# Fitting a nanobody to a basic surface on a HicA toxin

How can a binder complement a surface where lysines and arginines surround nonpolar side chains and an exposed strand backbone? That is the problem posed by this site on a HicA-family addiction module toxin from Burkholderiaceae. All structures and binding effects here are predicted by computation, not measured in experiments.

Target sequence: MSKHFSSDKDMHAAIASLVRDGWTHQTKGRGKHPKVIAPNGRAMSYPLTPSDWRAVRNLRRDAARLAALPRGKSRQG

Starting nanobody: AVQLQASGGGFVQPGGSLRLSCAASGFTFSSYTMGWFRQAPGKEREFVSAIIVYDGITYYADSVKGRFTISRDNSKNTVYLQMNSLRAEDTATYYCAAKHAGHSYNAEDYDYWGQGTQVTVSS

The two are predicted to dock like this:
């Protein structure tokens, strides 16, 4: 059930909170840059090992702003 | 209509410098994250750098960290990419892009794209 979202405890808790709120956590291929996808389909990345505690605070604010936006259109290639 | 116009590309010798600019219009600049991506022929578009305009936090690909600096000028709705210590592997078309709120390393998460500017690093 629990996943390793980040080695930073505060970042891990923030991502876990988003997942509980209906966000999808996705690890992109073999990359080091996971992302979280809001229920409205918009997405953002987060650093696995943030060097600055503000990254956690900004993540929560940025996630809230993303989730409040209108649904994004699908972009098929 | 949203427009992103990238400029400042050119030819430069290894070790040289260039400064790219991306002028934005058609959206509230301070509500966006601005990013630079690059693509060499036969390769996938890759993340270079991004700045969250409303708080100034910056992100860099490992391959450019310490050599490239992203910045913004809110009075001109413009982001810049200062590229120092350029190498042959930096040769690519550089694209600026814009995304609503938050950072992303993934090109697919960016909503608007400029036409690109060519950077060629060659002896």
């Amino acid at each position: 059930m629990s996943k390793h979202f980040s080695s930073d405890k505060d970042m891990h808790a923030a991502i876990a909170s988003l997942v509980r709120d209906g966000w999808t956590h996705q690890t992109k291929g073999r990359g080091k840059h996971p992302k979280v996808i809001a229920p409205n389909g918009r997405a953002m990345s987060y650093p696995l090992t943030p060097s600055d505690w503000r990254a956690v605070r900004n993540l929560r604010r940025d996630a809230a702003r993303l989730a409040a936006l209108p649904r994004g259109k699908s972009r098929q290639g | 209509a949203v427009q992103l116009q990238a400029s400042g590309g050119g030819f430069v010798q290894p070790g040289g410098s260039l400064r790219l600019s991306c002028a934005a219009s058609g959206f509230t600049f301070s509500s966006y994250t601005m990013g630079w991506f690059r693509q060499a022929p036969g390769k996938e578009r890759e993340f270079v750098s991004a700045i969250i305009v409303y708080d100034g936090i910056t992100y860099y690909a490992d391959s450019v960290k310490g050599r490239f600096t992203i910045s913004r000028d809110n009075s001109k709705n413009t982001v810049y990419l200062q590229m120092n210590s350029l190498r042959a592997e930096d040769t690519a078309t550089y694209y600026c892009a814009a995304k609503h709120a938050g950072h992303s390393y993934n090109a697919e998460d960016y909503d608007y794209w400029g036409q690109g500017t060519q950077v060629t690093v060659s002896s």

Numbering is sequential along each chain and follows no antibody scheme. Every swap is in the nanobody, and each mutant is compared with the working design, the best so far.

## p.Ser104Tyr and p.Tyr105Asn

In CDR3, Ser104 and the backbone of Tyr105 hydrogen-bond to target Ser45, while the tyrosine rests against target His33 and Ser45. The mutant underperforms badly in silico. It has no reliable placement, perhaps because a ring at 104 cannot replace one at 105.

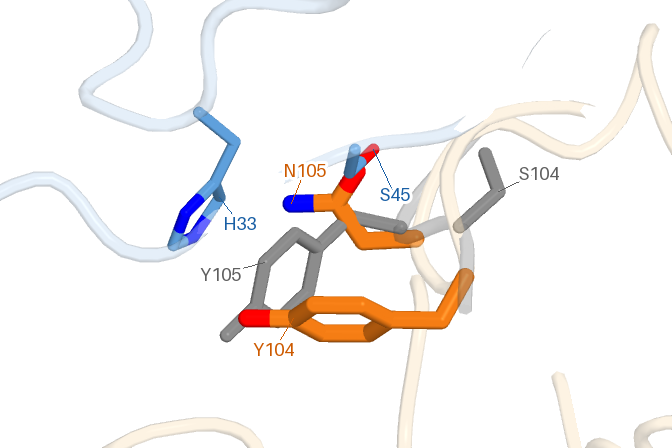
p.Ser104Tyr and p.Tyr105Asn overlaid on the earlier pose near target His33 and Ser45, with old side chains gray, new ones orange and target residues blue. Each close-up shows one of several predicted models, with close polar atoms joined by dashes; the text goes by what most predictions agree on, which may be fewer bonds.

## p.Ile57Thr, p.Asn106Asp and p.Glu108Val

Ile57 in CDR2 grazes target Asn58. In CDR3, Asn106 brushes target Lys28, Lys35 and Ser45, and Glu108 forms a salt bridge with that same Lys35.

The predicted effect is positive, and all three swaps carry forward. Asp106 now pairs with target Lys35, plausibly compensating for the bridge that Val108 cannot make. Thr57 has no steady contact, and binder Asp55 loses its hydrogen bond to target Asn58.

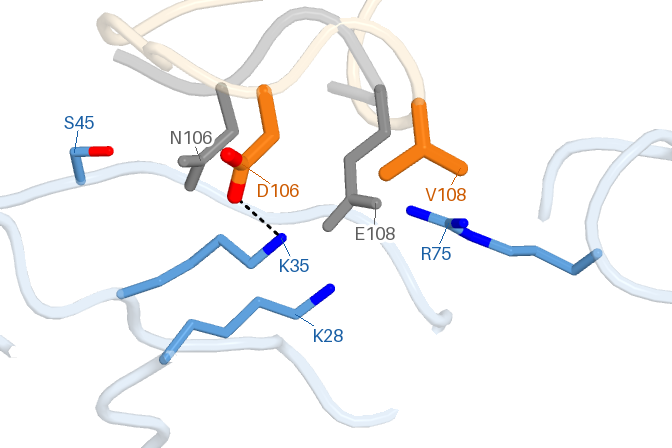
p.Asn106Asp and p.Glu108Val with target Lys28, Lys35, Ser45 and Arg75.

## p.Gly102His and p.Asp106Arg

Gly102 in CDR3 lightly touches target Met44 and Asp62, while Asp106 pairs with target Lys35. This is a far poorer predicted binder, with an uncertain pose. Histidine may crowd the interface, and arginine may repel the lysine.

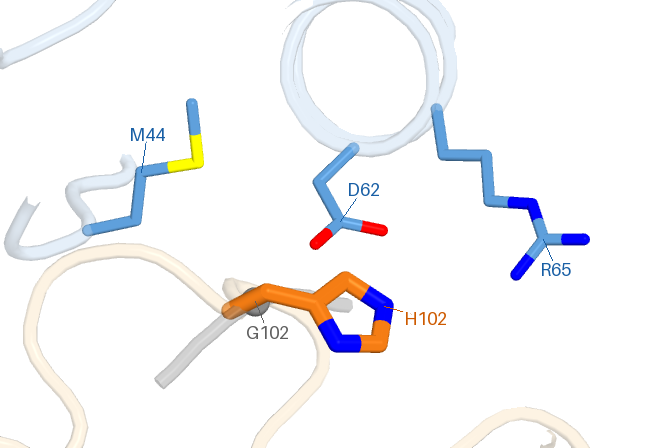
p.Gly102His overlaid on the earlier pose near target Met44, Asp62 and Arg65.

## p.Ala101Arg and p.Asp106Asn

Ala101 in CDR3 nestles against Arg65 and Leu66 of the target helix, and Asp106 bridges to target Lys35. The predicted effect is strongly negative. No dependable pose emerges, but likely costs are a bulky cation beside a target arginine and a lost ion pair.

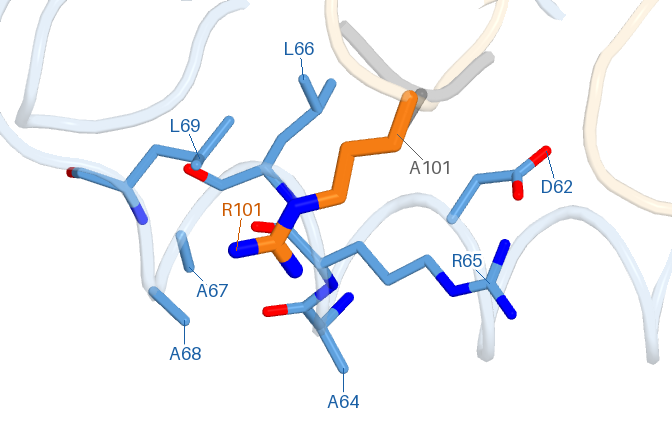
p.Ala101Arg overlaid on the earlier pose near target Asp62, Arg65, Leu66 and Leu69.

## p.Ser104Val and p.Asp109Tyr

Ser104 now only skims target Ser45, whereas Asp109 in CDR3 forms salt bridges with target Lys35 and Arg75. In silico, the mutant greatly underperforms. Its placement is unresolved, possibly because tyrosine is too large and lacks the charge those partners attract.

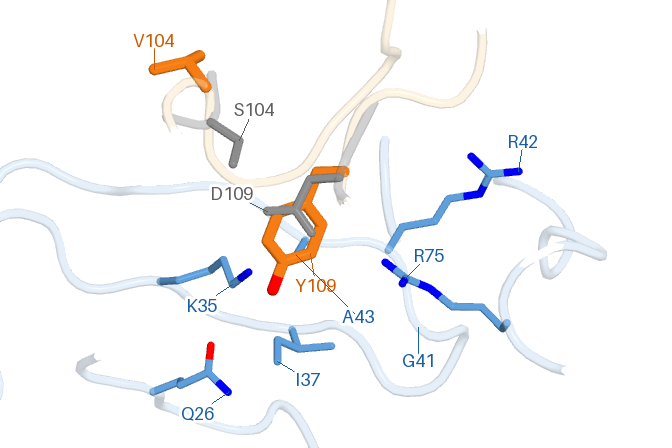
p.Ser104Val and p.Asp109Tyr overlaid on the earlier pose near target Lys35, Ala43 and Arg75.

## p.Gly102Thr, p.Tyr105Ser and p.Val108Gln

Tyr105 lies against target His33 and Ser45. Gly102 grazes target Met44 and Asp62, and Val108 skims target Lys35 and Arg75. A much poorer predicted binder results. The pose is too doubtful to show why, though losing the ring or adding bulk at 102 could contribute.

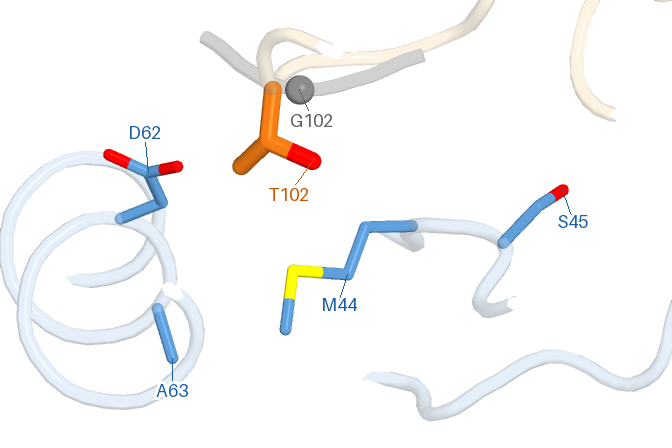
p.Gly102Thr with target Met44, Ser45, Asp62 and Ala63.

## p.Tyr54Lys, p.Asp55Asn and p.Asp109Ser

In CDR2, Tyr54 hydrogen-bonds to target Asp62 and leans on target Arg65, while Asp55 brushes target Asn58. Asp109 pairs with target Lys35 and Arg75. Together the swaps have a large negative predicted effect. The pose is unreliable, but removing acids and adding lysine probably suits this basic surface poorly.

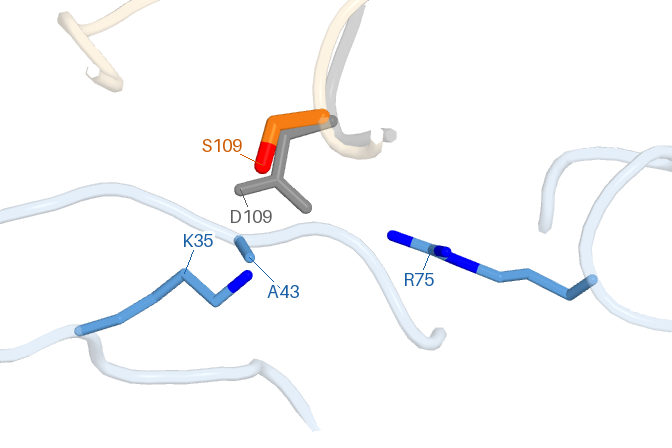
p.Asp109Ser overlaid on the earlier pose near target Lys35, Ala43 and Arg75.

## p.Lys99Leu, p.Gly102His and p.Tyr105Thr

Lys99 in CDR3 donates a hydrogen bond to the backbone of target Ala43. Gly102 skims target Met44 and Asp62, and Tyr105 covers target His33 and Ser45. This mutant severely underperforms in silico and cannot be placed with confidence. Leucine's side chain cannot donate that bond, although any of the swaps may be responsible.

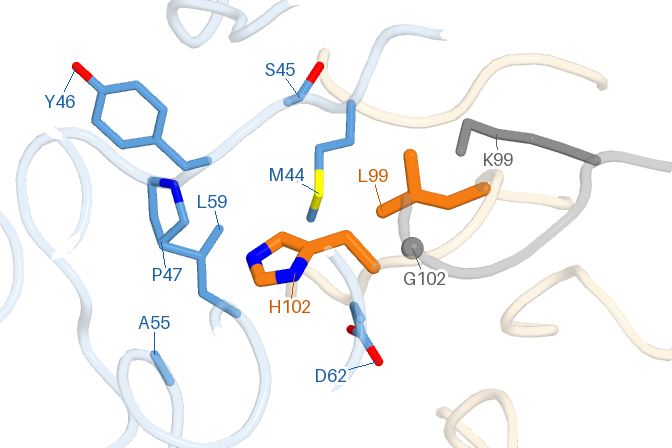
p.Lys99Leu and p.Gly102His with target residues including Met44, Ser45 and Asp62.

## p.Lys99Ile and p.Tyr105Thr

Gly102 stays, while the residues contacting target Ala43, His33 and Ser45 change again. The predicted effect is sharply negative, with no trustworthy pose. Losing the donor and the ring together appears damaging even without added bulk at 102.

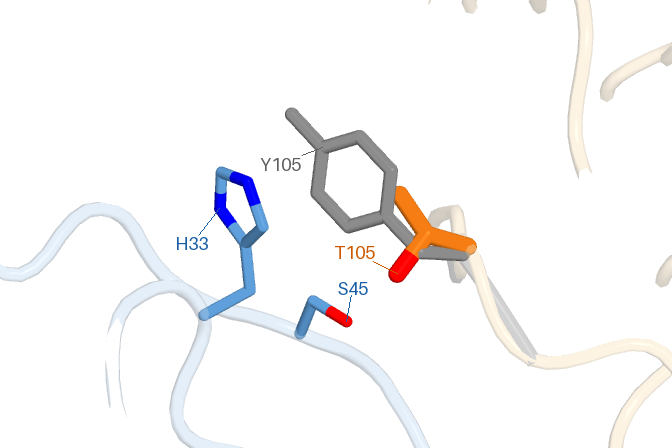
p.Tyr105Thr overlaid on the earlier pose near target His33 and Ser45.

## p.Asp55Arg and p.Val108Glu

Both old residues make only glancing contact, Asp55 with target Asn58 and Val108 with target Lys35 and Arg75. The mutant is a far better predicted binder and becomes the working design.

Arg55 lies along target Asn58, hydrogen-bonds to it and forms a salt bridge with target Asp62, despite the nearby like charge of target Arg61. Glu108 regains its bridge to target Lys35. Matching local charge likely explains the gain, though neither swap is tested alone.

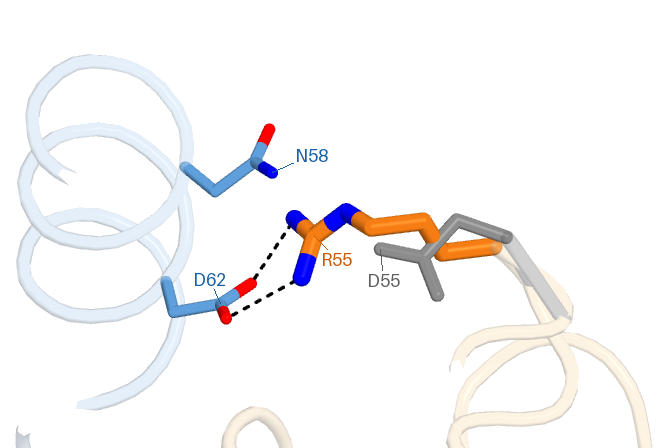
p.Asp55Arg with target Asn58 and Asp62.

## p.Tyr105Leu and p.Asp111Glu

Tyr105 rests on target His33 and Ser45, and Asp111 in CDR3 pairs with target Arg42. The combination underperforms in silico. Glu111 keeps the bridge, while Leu105 retains only target His33, and binder His103 settles against target Ser45. Leucine may fit less well than a flat ring, or the longer acid may pair less favorably.

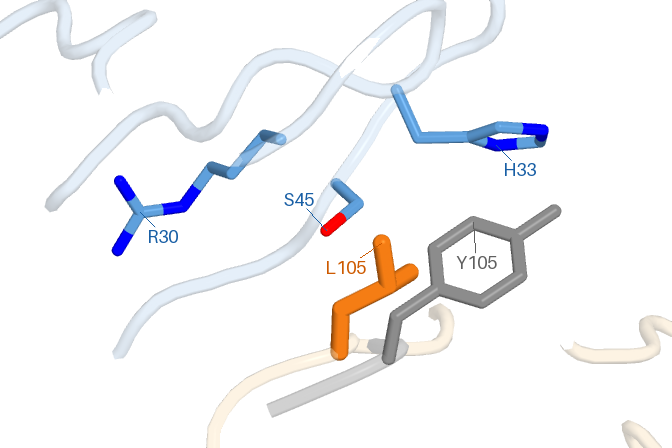
p.Tyr105Leu with target Arg30, His33 and Ser45.

## p.Ile52His and p.Asp111Tyr

Ile52 in CDR2 just reaches target Asp62, and Asp111 bridges to target Arg42. The predicted effect is heavily negative. The new contacts are uncertain, but removing that arginine's acidic partner is a plausible cause.

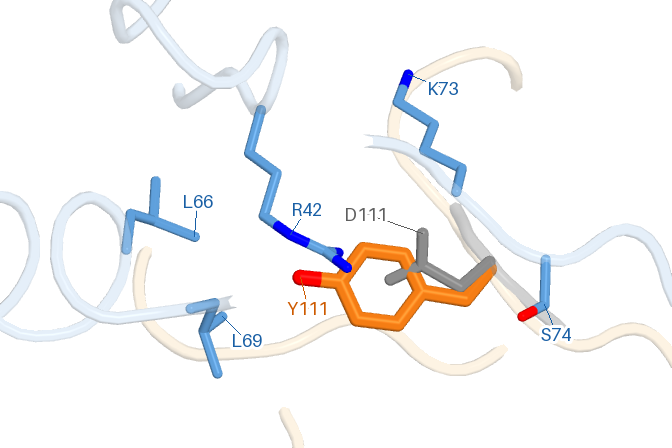
p.Asp111Tyr overlaid on the earlier pose near target Arg42, Leu66 and Leu69.

## p.Ile52His, p.His103Leu and p.Asp109Tyr

Ile52 grazes target Asp62, His103 in CDR3 bonds backbone to backbone with target Ser45, and Asp109 pairs with target Lys35. The mutant is a far poorer predicted binder, lacking a credible pose. As in earlier mutants at 109, the missing acid is a suspect.

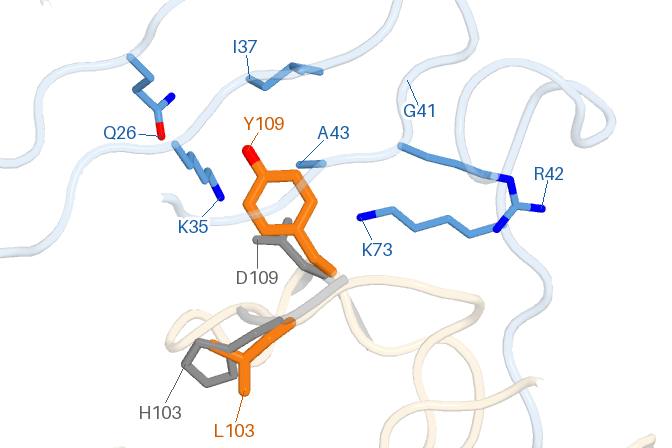
p.His103Leu and p.Asp109Tyr overlaid on the earlier pose near target Lys35, Arg42 and Ala43.

## p.Ile52Lys, p.Tyr105Thr and p.Glu108Gln

Ile52 brushes target Asp62, Tyr105 contacts target His33 and Ser45, and Glu108 bridges to target Lys35. These swaps underperform by a wide margin in silico. Placement is doubtful, perhaps because the ring and an ion pair disappear together.

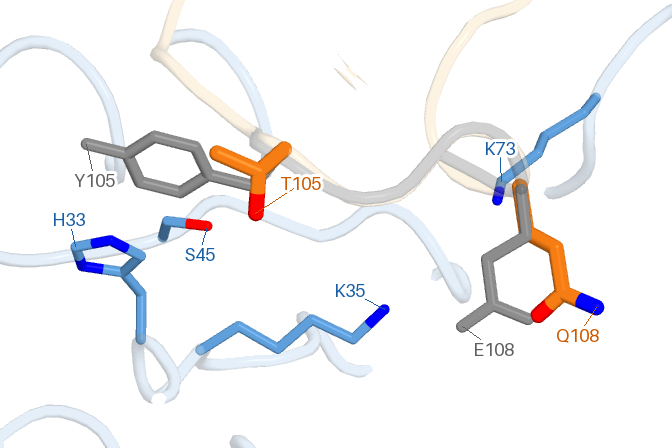
p.Tyr105Thr and p.Glu108Gln overlaid on the earlier pose near target His33, Lys35 and Ser45.

## p.Ser31Asp and p.His100Asp

Ser31 in CDR1 skims target Arg65. His100 in CDR3 hydrogen-bonds to target Arg42 and sits against both it and target Leu69. The predicted effect is negative.

Asp31 and Asp100 form salt bridges with target Arg65 and Arg42, respectively, and the leucine contact survives, so the contacts do not explain the loss. Stripping water from the new charges may cost more than pairing returns.

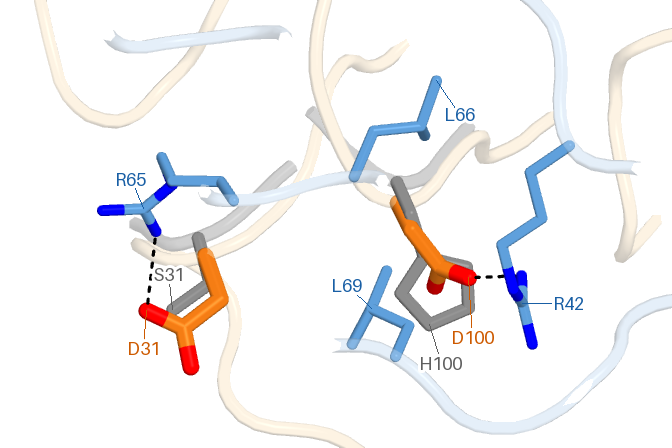
p.Ser31Asp and p.His100Asp with target Arg42, Arg65, Leu66 and Leu69.

## p.Ser31Leu and p.Lys99Arg

Ser31 lightly touches target Arg65, and Lys99 bonds to the backbone of target Ala43. This mutant outperforms the working design in silico and replaces it.

Arg99 preserves the bond, while the Leu31 backbone and binder Tyr54 gain hydrogen bonds to target Arg65. The loops may sit better against the helix, but neither swap can take sole credit.

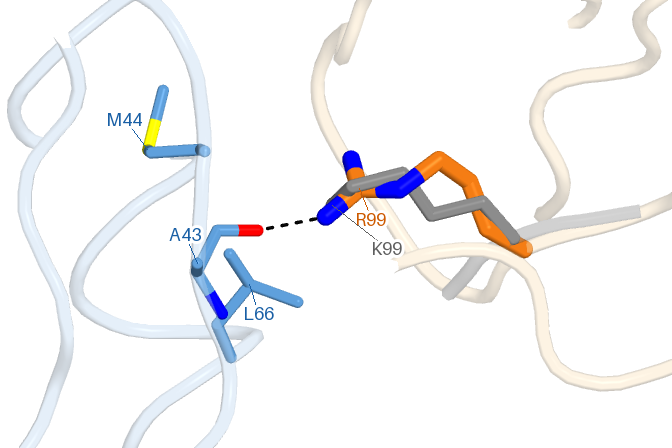
p.Lys99Arg with target Ala43, Met44 and Leu66.

## p.Arg99Leu and p.His103Leu

Arg99 and His103 hold the target strand's backbone at Ala43 and Ser45. The result is a much poorer predicted binder.

Leu103 makes backbone bonds to both target residues and presses against target Met44. However, Leu99 has no lasting contact, the pose shifts, and binder Tyr54 loses its hold on target Arg65. The local gains apparently cannot offset these losses.

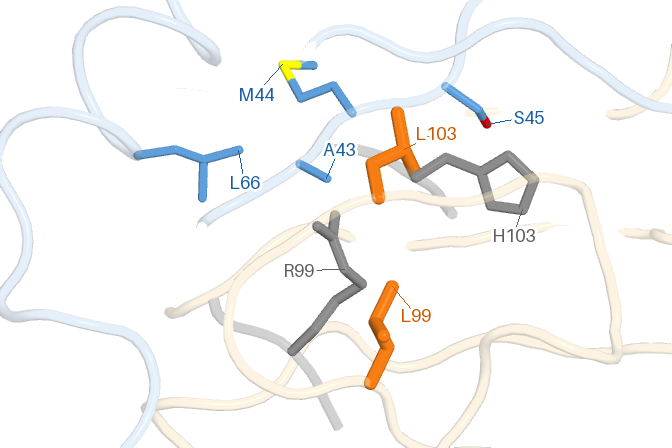
p.Arg99Leu and p.His103Leu with target Ala43, Met44, Ser45 and Leu66.

## The resulting design

Best sequence overall: AVQLQASGGGFVQPGGSLRLSCAASGFTFSLYTMGWFRQAPGKEREFVSAIIVYRGTTYYADSVKGRFTISRDNSKNTVYLQMNSLRAEDTATYYCAARHAGHSYDAEDYDYWGQGTQVTVSS

It carries p.Ser31Leu, p.Asp55Arg, p.Ile57Thr, p.Lys99Arg and p.Asn106Asp. It is a far better predicted binder than the start, with a confidently modelled interface.

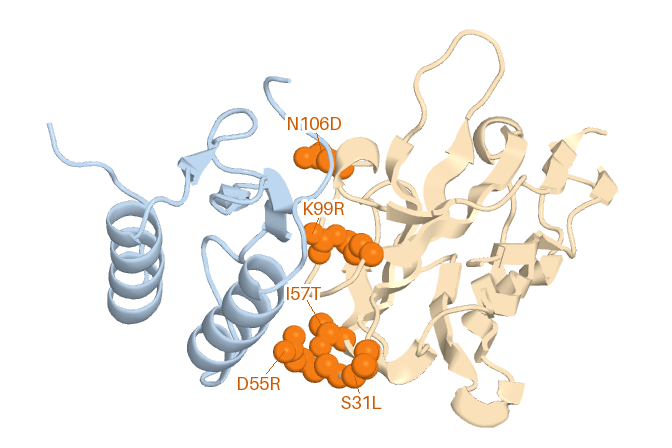
The final complex, with the target pale blue, the binder pale orange and side chains that differ from the start as orange spheres.

## What this target wants

The predictions favor charge matched locally. Binder acids at 106, 108 and 109 surround target Lys35, with Asp106 also reaching target Lys28. Binder Asp111 meets target Arg42, and binder Arg55 meets target Asp62.

Along the target strand, they favor a long, basic hydrogen-bond donor at binder position 99, backbone pairing at 103 and tyrosine at 105. Toward the helix, they favor the binder's small Ala101 and Gly102, with Tyr54 and the Leu31 backbone engaging target Arg65, and His100 against target Leu69.

Because the swaps come in groups, these preferences remain inferences. The predictions argue against bulk at binder positions 101 and 102, aliphatic residues at 99, and losing the ring at 105 or the acids at 109 and 111. They also caution against offering an acid to every target arginine, since a new salt bridge does not always improve predicted binding.